Researcher: The target is a putative bacterial pterin-4-alpha-carbinolamine dehydratase, with this sequence: MTRPQIPDTAIPDGWTRDGDAIARRFTFANFSQAWGFMSRVALLAEAADHHPDWRNVWNRVDIRLTTHDAGGLTAKDTDLARAINDLKDDHRT

The starting design is an 82-residue minibinder: MKKLRLTADEAIELLDEMRDEYLELKRDKLSDETKELIKFFFDFHKSYVKKKKEKAKKNGNEKYIDIEYEISENEGYISLSA

Predicted starting complex, target first:
Amino acid sequence: MTRPQIPDTAIPDGWTRDGDAIARRFTFANFSQAWGFMSRVALLAEAADHHPDWRNVWNRVDIRLTTHDAGGLTAKDTDLARAINDLKDDHRT
Amino acid sequence: MKKLRLTADEAIELLDEMRDEYLELKRDKLSDETKELIKFFFDFHKSYVKKKKEKAKKNGNEKYIDIEYEISENEGYISLSA
Repeated sequence: MTRPQIPDTAIPDGWTRDGDAIARRFTFANFSQAWGFMSRVALLAEAADHHPDWRNVWNRVDIRLTTHDAGGLTAKDTDLARAINDLKDDHRT
Repeated sequence: MKKLRLTADEAIELLDEMRDEYLELKRDKLSDETKELIKFFFDFHKSYVKKKKEKAKKNGNEKYIDIEYEISENEGYISLSA
């Protein structure tokens, strides 16, 4: 018997369940800021040994997290999502 | 666009081609700083593929990489899984 999926209460702020994944859209002032953000997320992903699915349209970045080996969400997904949220918060005034 | 199953070496070659295509499509709209960020992003993906290749050799496992991607004038999508 496999464990149940990650409950909605474990999904970090701003992320939404999307099938077997969680996803969040980030919007920036311009293309350069979007790519700066993606570069920072790449460093977090490398450190976590966990690679997201990415989409960029101009100033928008869509990030989707799932654990393919598990066929769904694991703590790797929610931990990385939380780390990504902390990265966004570092740009607050 | 279609899902591709590639060896690690083929995936690295494809990532280089994708980077070049992305930079060419965006050439006249990009600052030098942004071009370097795009190059870094693709170098990151290549590093990830190389890491998966080395891990697979150590474990004696399959080293194929599944890639799904699309690059157009205004957007890029990339999904990598082993």

How does it sit?

Modeller: Every structure and outcome here comes from computation, with nothing measured. The binder's second helix lies across the target's F31, W35, H51 and W54 and their neighbours. Its third strand runs alongside the target's D53 to V57, forming backbone hydrogen bonds with W54 and N56. This design is our first reference, the running best against which a variant is judged.

Researcher: Mutations are always in the binder. S81, on the third strand, rests against the target's H68. Any binding penalty from S81R?

Modeller: None predicted, and no bonus either. Arginine still rests on H68, while the binder's Y22 loses its hydrogen bond to the target's N56. The reference stays.

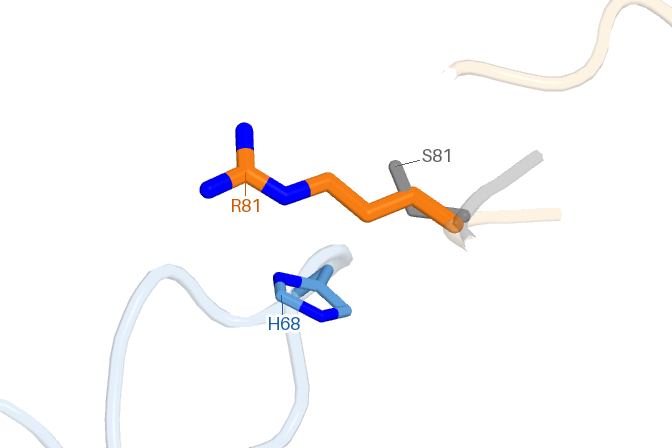
S81R beside the target's H68, with the old side chain gray, the new one orange and target residues blue. Dashes in these pictures mark polar contacts in a single prediction; some don't hold up in repeat predictions, and the text doesn't count them.

Researcher: L37 in the second helix packs against the target's W35 and G36, and loop residue N74 grazes its N56, V57 and W58. Do L37S and N74E compromise recognition?

Modeller: Yes, predicted recognition suffers, and no reliable pose emerges. Serine may be too polar beside tryptophan, but the change at 74 could equally be responsible.

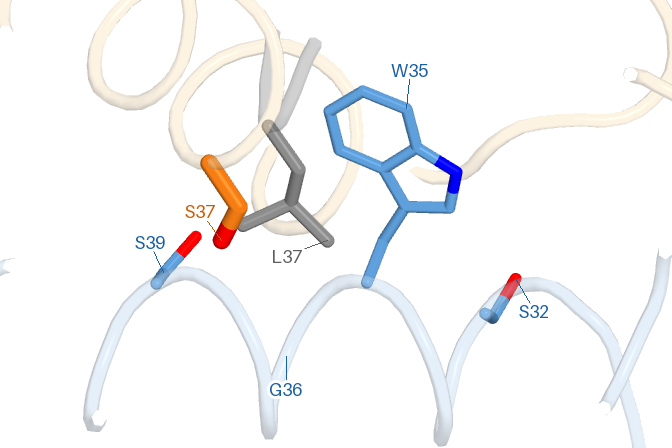
L37S with the target's S32, W35, G36 and S39.

Researcher: At those same contacts, after L37V and N74M, how well does it bind?

Modeller: Probably less well than the reference, with its placement uncertain. Valine keeps position 37 nonpolar, so losing N74 may be the common problem, though neither variant isolates it.

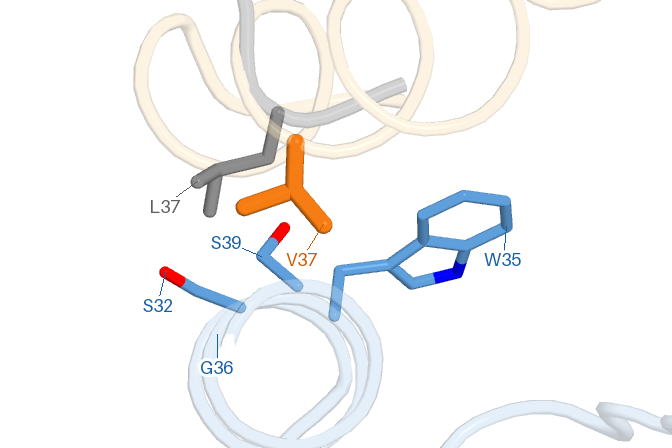
L37V overlaid on the reference pose, near the target's W35 and G36.

Researcher: F44 in the second helix lies against the target's A42, E46 and H51, and S81 against H68. Give me a call on F44Y with S81R: keep, cut, or indifferent?

Modeller: Keep; predicted binding improves, making this the reference. Tyrosine retains the packing and adds a hydrogen bond to H51. R81 hydrogen-bonds to H68, despite nearing the target's like-charged R64, and the binder's N74 gains a hydrogen bond to W58. Since S81R alone was neutral, I suspect the tyrosine hydroxyl, though the pair may act together.

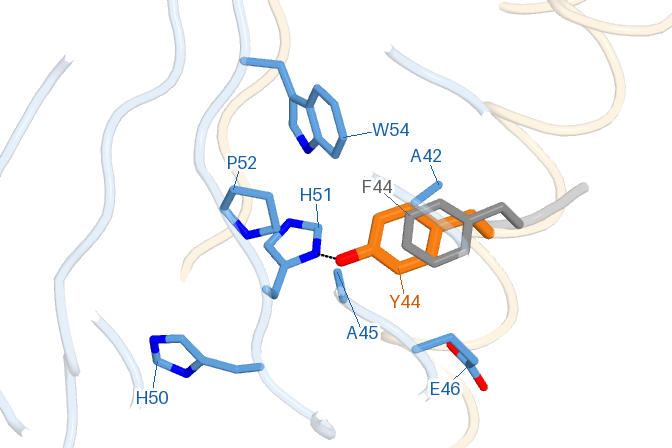
F44Y among the target's A42, E46, H51 and W54.

Researcher: Loop residue L30 touches the target's F31. Should L30F go into the affinity-maturation round?

Modeller: No; it is predicted to undermine binding, and the pose becomes unreliable. A rigid ring may not fit where leucine does.

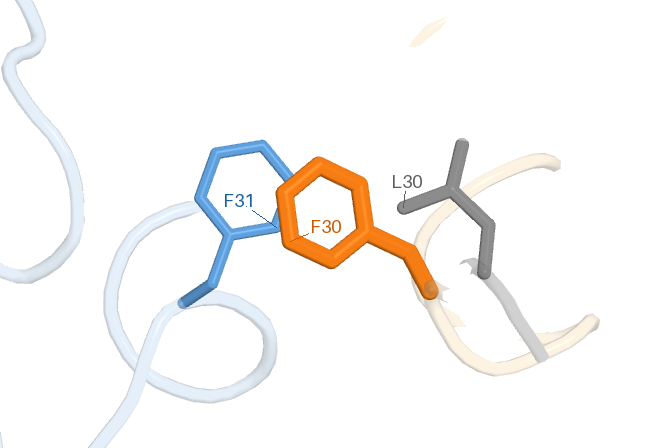
L30F overlaid on the reference pose, beside the target's F31.

Researcher: Y22 contacts the target's F31, W35 and N56, Y44 bonds to H51, N74 to W58, and I78 pairs with W54. Any penalty from Y22H, Y44I, N74T and I78S together?

Modeller: Yes, a large predicted penalty, with no dependable pose. Several packing groups shrink or turn polar at once, so I can't apportion blame.

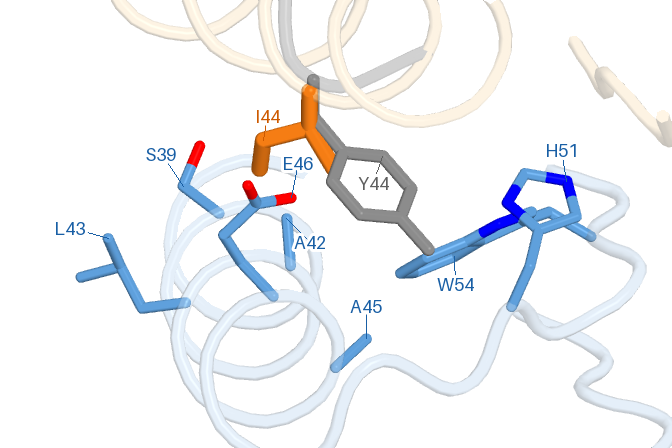
Y44I overlaid on the reference pose, near the target's A42, E46 and H51.

Researcher: K26 in the first helix brushes the target's F31, and I38 in the second packs against W35. Do K26N and I38F compromise recognition?

Modeller: Yes, severely in the prediction, which finds no convincing arrangement. Phenylalanine may crowd W35, although K26N could contribute.

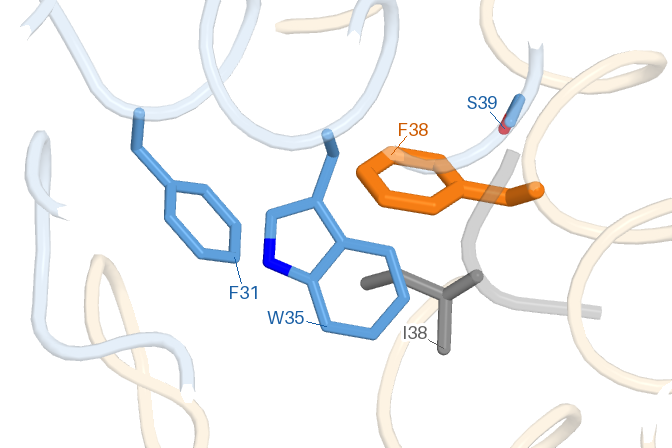
I38F with the target's F31, W35 and S39.

Researcher: N74 bonds to the target's W58, and I78 meets W54 through both backbone and side chain. After N74L and I78V, how well does it bind?

Modeller: Probably far less well, and the docking is uncertain. Leucine has no side-chain amide for hydrogen bonding, and valine offers W54 less surface. Either might matter.

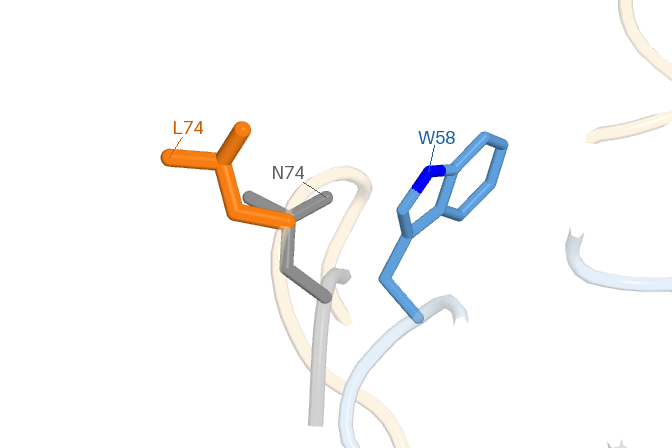
N74L beside the target's W58.

Researcher: T34 in the second helix packs against the target's F31 and hydrogen-bonds to S32. Keep, cut, or indifferent on T34W?

Modeller: Cut; predicted binding worsens sharply, leaving no trustworthy pose. Tryptophan removes the hydroxyl and is probably too bulky this close to the target's helix.

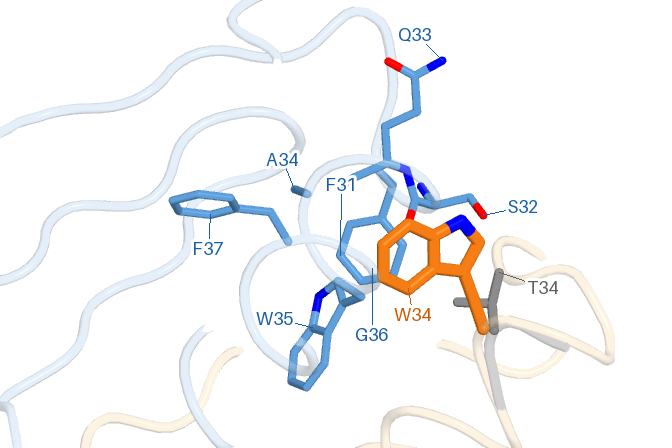
T34W overlaid on the reference pose, near the target's F31, S32 and W35.

Researcher: Back to I38, against the target's W35. Should I38A go into affinity maturation?

Modeller: No; it is expected to weaken binding greatly, and the model can't settle on a pose. Alanine likely leaves a hollow beside W35. This lone mutation shows that position 38 matters in its own right.

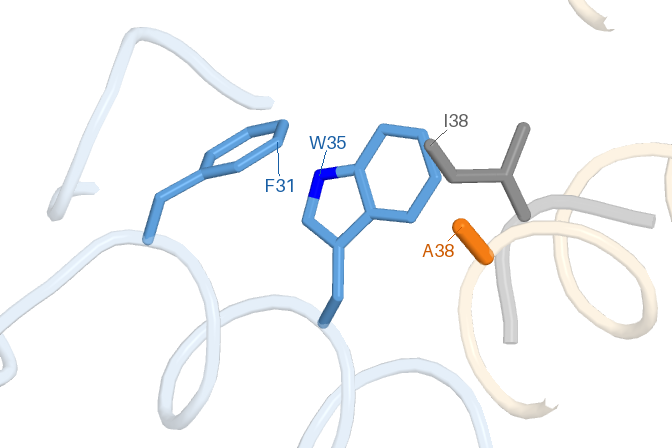
I38A with the target's F31 and W35.

Researcher: D32 has no stable target contact, Y44 bonds to the target's H51, G76 pairs with N56, and R81 bonds to H68. Any penalty from D32K, Y44F, G76P and R81S?

Modeller: Yes, a heavy predicted one, without a credible pose. Positions 44 and 81 merely revert to the start, which did dock. Proline is my main suspect, because it lacks the backbone NH used in strand pairing, but it isn't isolated.

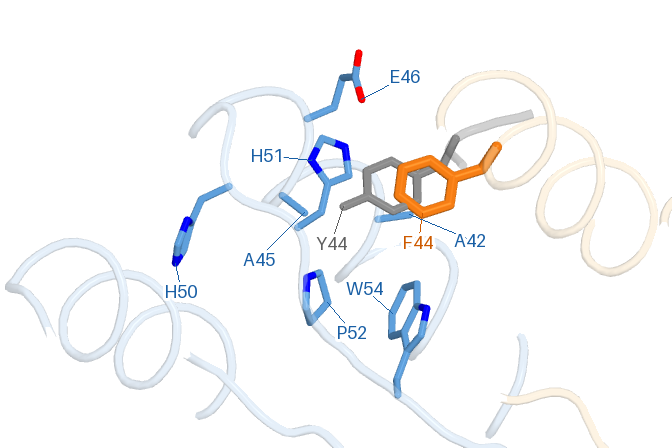
Y44F among the target's A42, E46, H51 and W54.

Researcher: I38 contacts the target's W35, while E75 on the third strand forms a salt bridge with R55 and lies against V57. Do I38V and E75D compromise recognition?

Modeller: Yes, predicted recognition falls steeply and the placement is unresolved. Each side chain loses only one carbon, so exact reach may matter at one site or both.

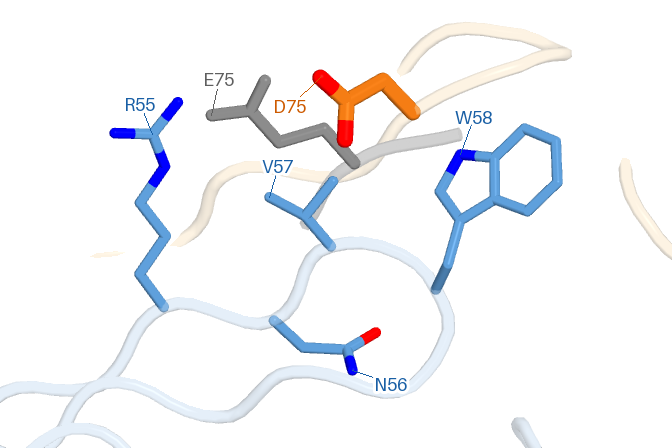
E75D overlaid on the reference pose, near the target's R55 and V57.

Researcher: L30 touches the target's F31, F40 covers S39 and L43, Y48 rests on H51, and N74 bonds to W58. After L30W, F40K, Y48D and N74Q, how well does it bind?

Modeller: Probably much less well, with no clear docking. Charges replace aromatic packing groups and position 30 gains bulk, all plausible causes that I can't separate.

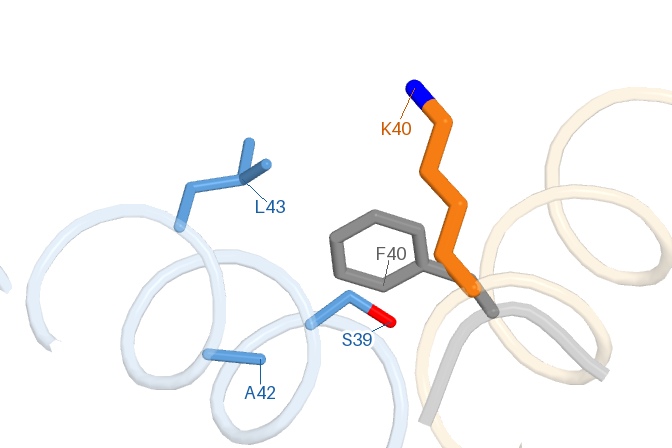
F40K with the target's S39, A42 and L43.

Researcher: G76 hydrogen-bonds through its backbone to the target's N56. Your call on G76L?

Modeller: Keep; predicted binding improves greatly, and this becomes the reference. Leucine preserves the backbone bond and reaches the target's W35, apparently filling space that glycine leaves empty. It also generally suits a strand better. The gain comes despite lost packing between the binder's Y22, L37 and I78 and the target's F31, G36 and W54, respectively.

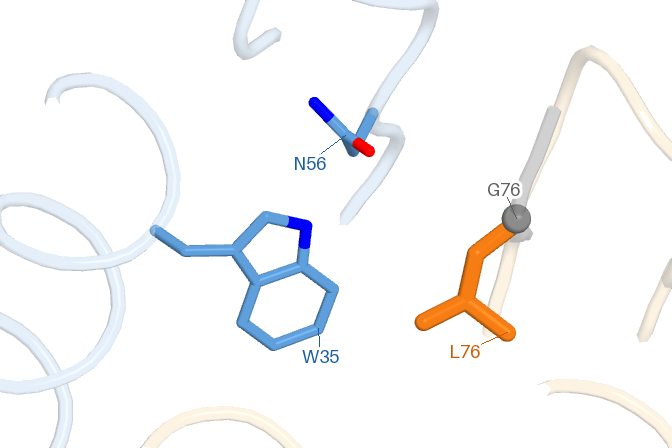
G76L with the target's W35 and N56.

Researcher: Loop residue K29 has no lasting target contact in this reference. Should K29E go into affinity maturation?

Modeller: Optional; predicted binding seems unaffected. Glutamate only skims the target's W58, so charge at this fringe position probably matters little. We retain K29.

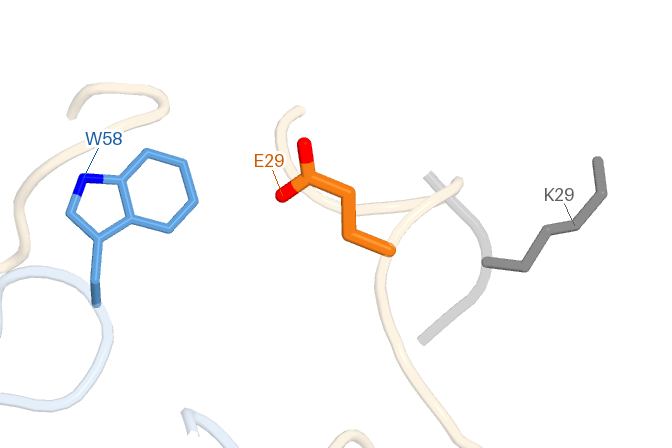
K29E beside the target's W58.

Researcher: Y22 packs against the target's W35 and bonds to N56, R27 has no stable contact, L37 touches W35, and S79 hydrogen-bonds to D53. Any penalty from Y22F, R27K, L37A and S79R?

Modeller: None; the prediction is a bonus, and the reference takes all four. F22 gives up the N56 bond but packs against both F31 and W35. K27 stays clear of the target, A37 still touches W35, and R79 forms a salt bridge with D53. Elsewhere, the binder's N74 gains a backbone bond to W58, I78 regains its W54 packing, and H45 loses its hydrogen bond to H51.

The salt bridge and ring packing are plausible contributors, but neither is isolated. Alanine being tolerated at 37 also suggests that smaller size there doesn't by itself explain the earlier losses.

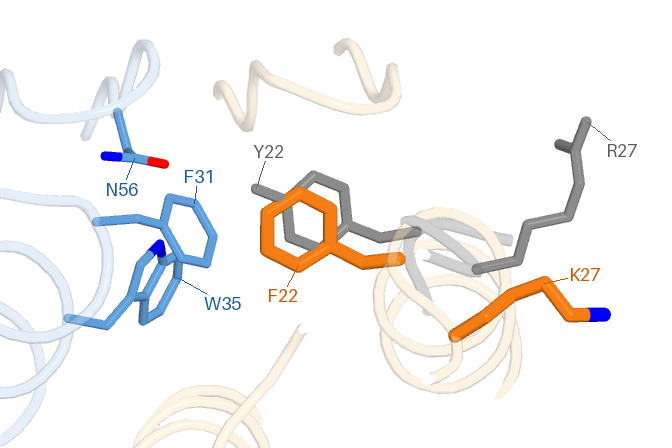
Y22F and R27K with the target's F31, W35 and N56.

Researcher: E75 still bridges to the target's R55 and lies against V57. Does E75R compromise recognition?

Modeller: Yes, predicted recognition is badly compromised, with no secure pose. The reversal removes the salt bridge and presumably sets one positive charge against another.

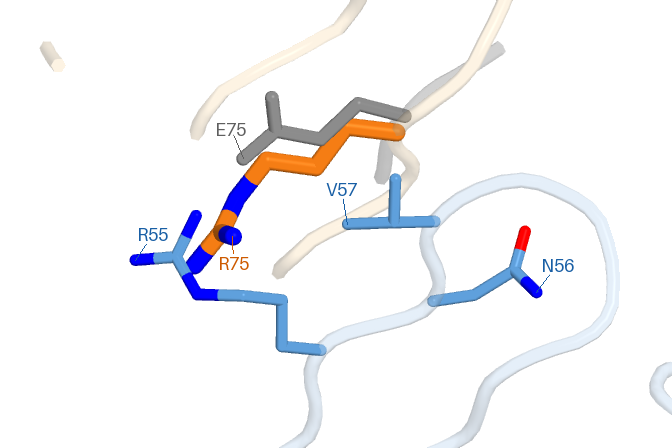
E75R overlaid on the reference pose, near the target's R55, N56 and V57.

Researcher: S47 in the second helix just reaches the target's E46. After S47H, how well does it bind?

Modeller: Probably about as well as before. Histidine hydrogen-bonds to E46, but a bond at the rim may do little more than replace one to water. S47 stays.

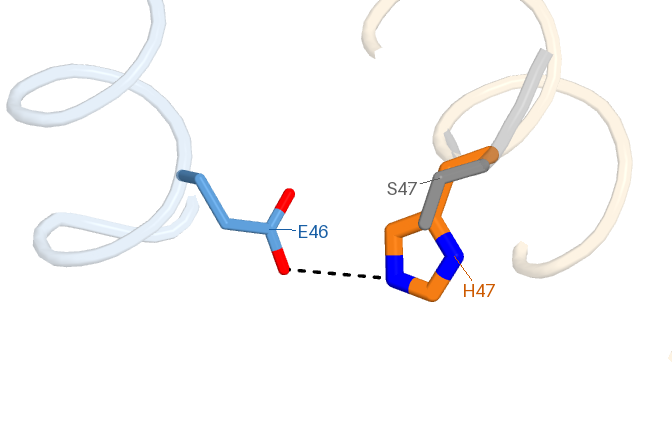
S47H beside the target's E46.

Researcher: Which design comes out best overall?

Modeller: The one carrying Y22F, R27K, L37A, F44Y, G76L, S79R and S81R. It has a confidently modelled interface and is predicted to bind far better than the start: MKKLRLTADEAIELLDEMRDEFLELKKDKLSDETKEAIKFFFDYHKSYVKKKKEKAKKNGNEKYIDIEYEISENELYIRLRA

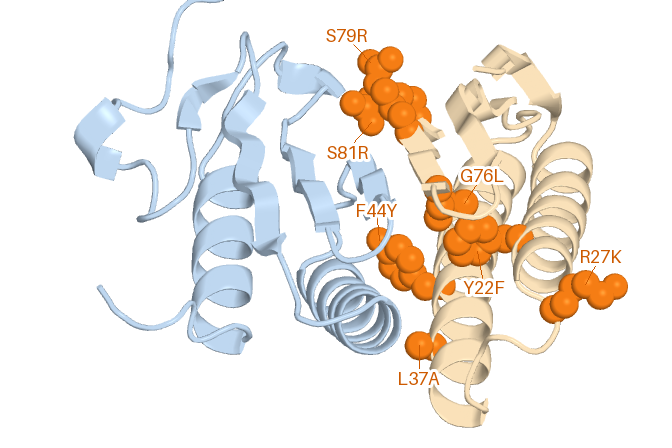
The final complex, with the target pale blue, the binder pale orange and side chains that differ from the start as orange spheres.

Researcher: What does this target want from a binder?

Modeller: The predictions favor closely fitted nonpolar side chains around the target's F31 and W35. These include the binder's F22, L30, I38 and especially L76, the clearest single gain. Position 34 suits a compact threonine, and 37 can be as small as alanine.

Along the second helix, the best design has F40 over the target's S39 and L43, F41 against W35, M38 and W54, and Y44, H45 and Y48 around H51. The hydroxyl at 44 appears useful.

On the strand, the predictions favor backbone pairing from 76 and 78 to the target's N56 and W54, with glutamate at 75 facing R55 and, less certainly, arginine at 79 facing D53. Asparagine is the cautious choice at 74, since every replacement fared worse, though always alongside other mutations.

They disfavor large rings at 30 or 34, shrinking I38, a positive charge at 75, and probably proline in the pairing strand. The changes tried at rim positions 29 and 47 make little predicted difference.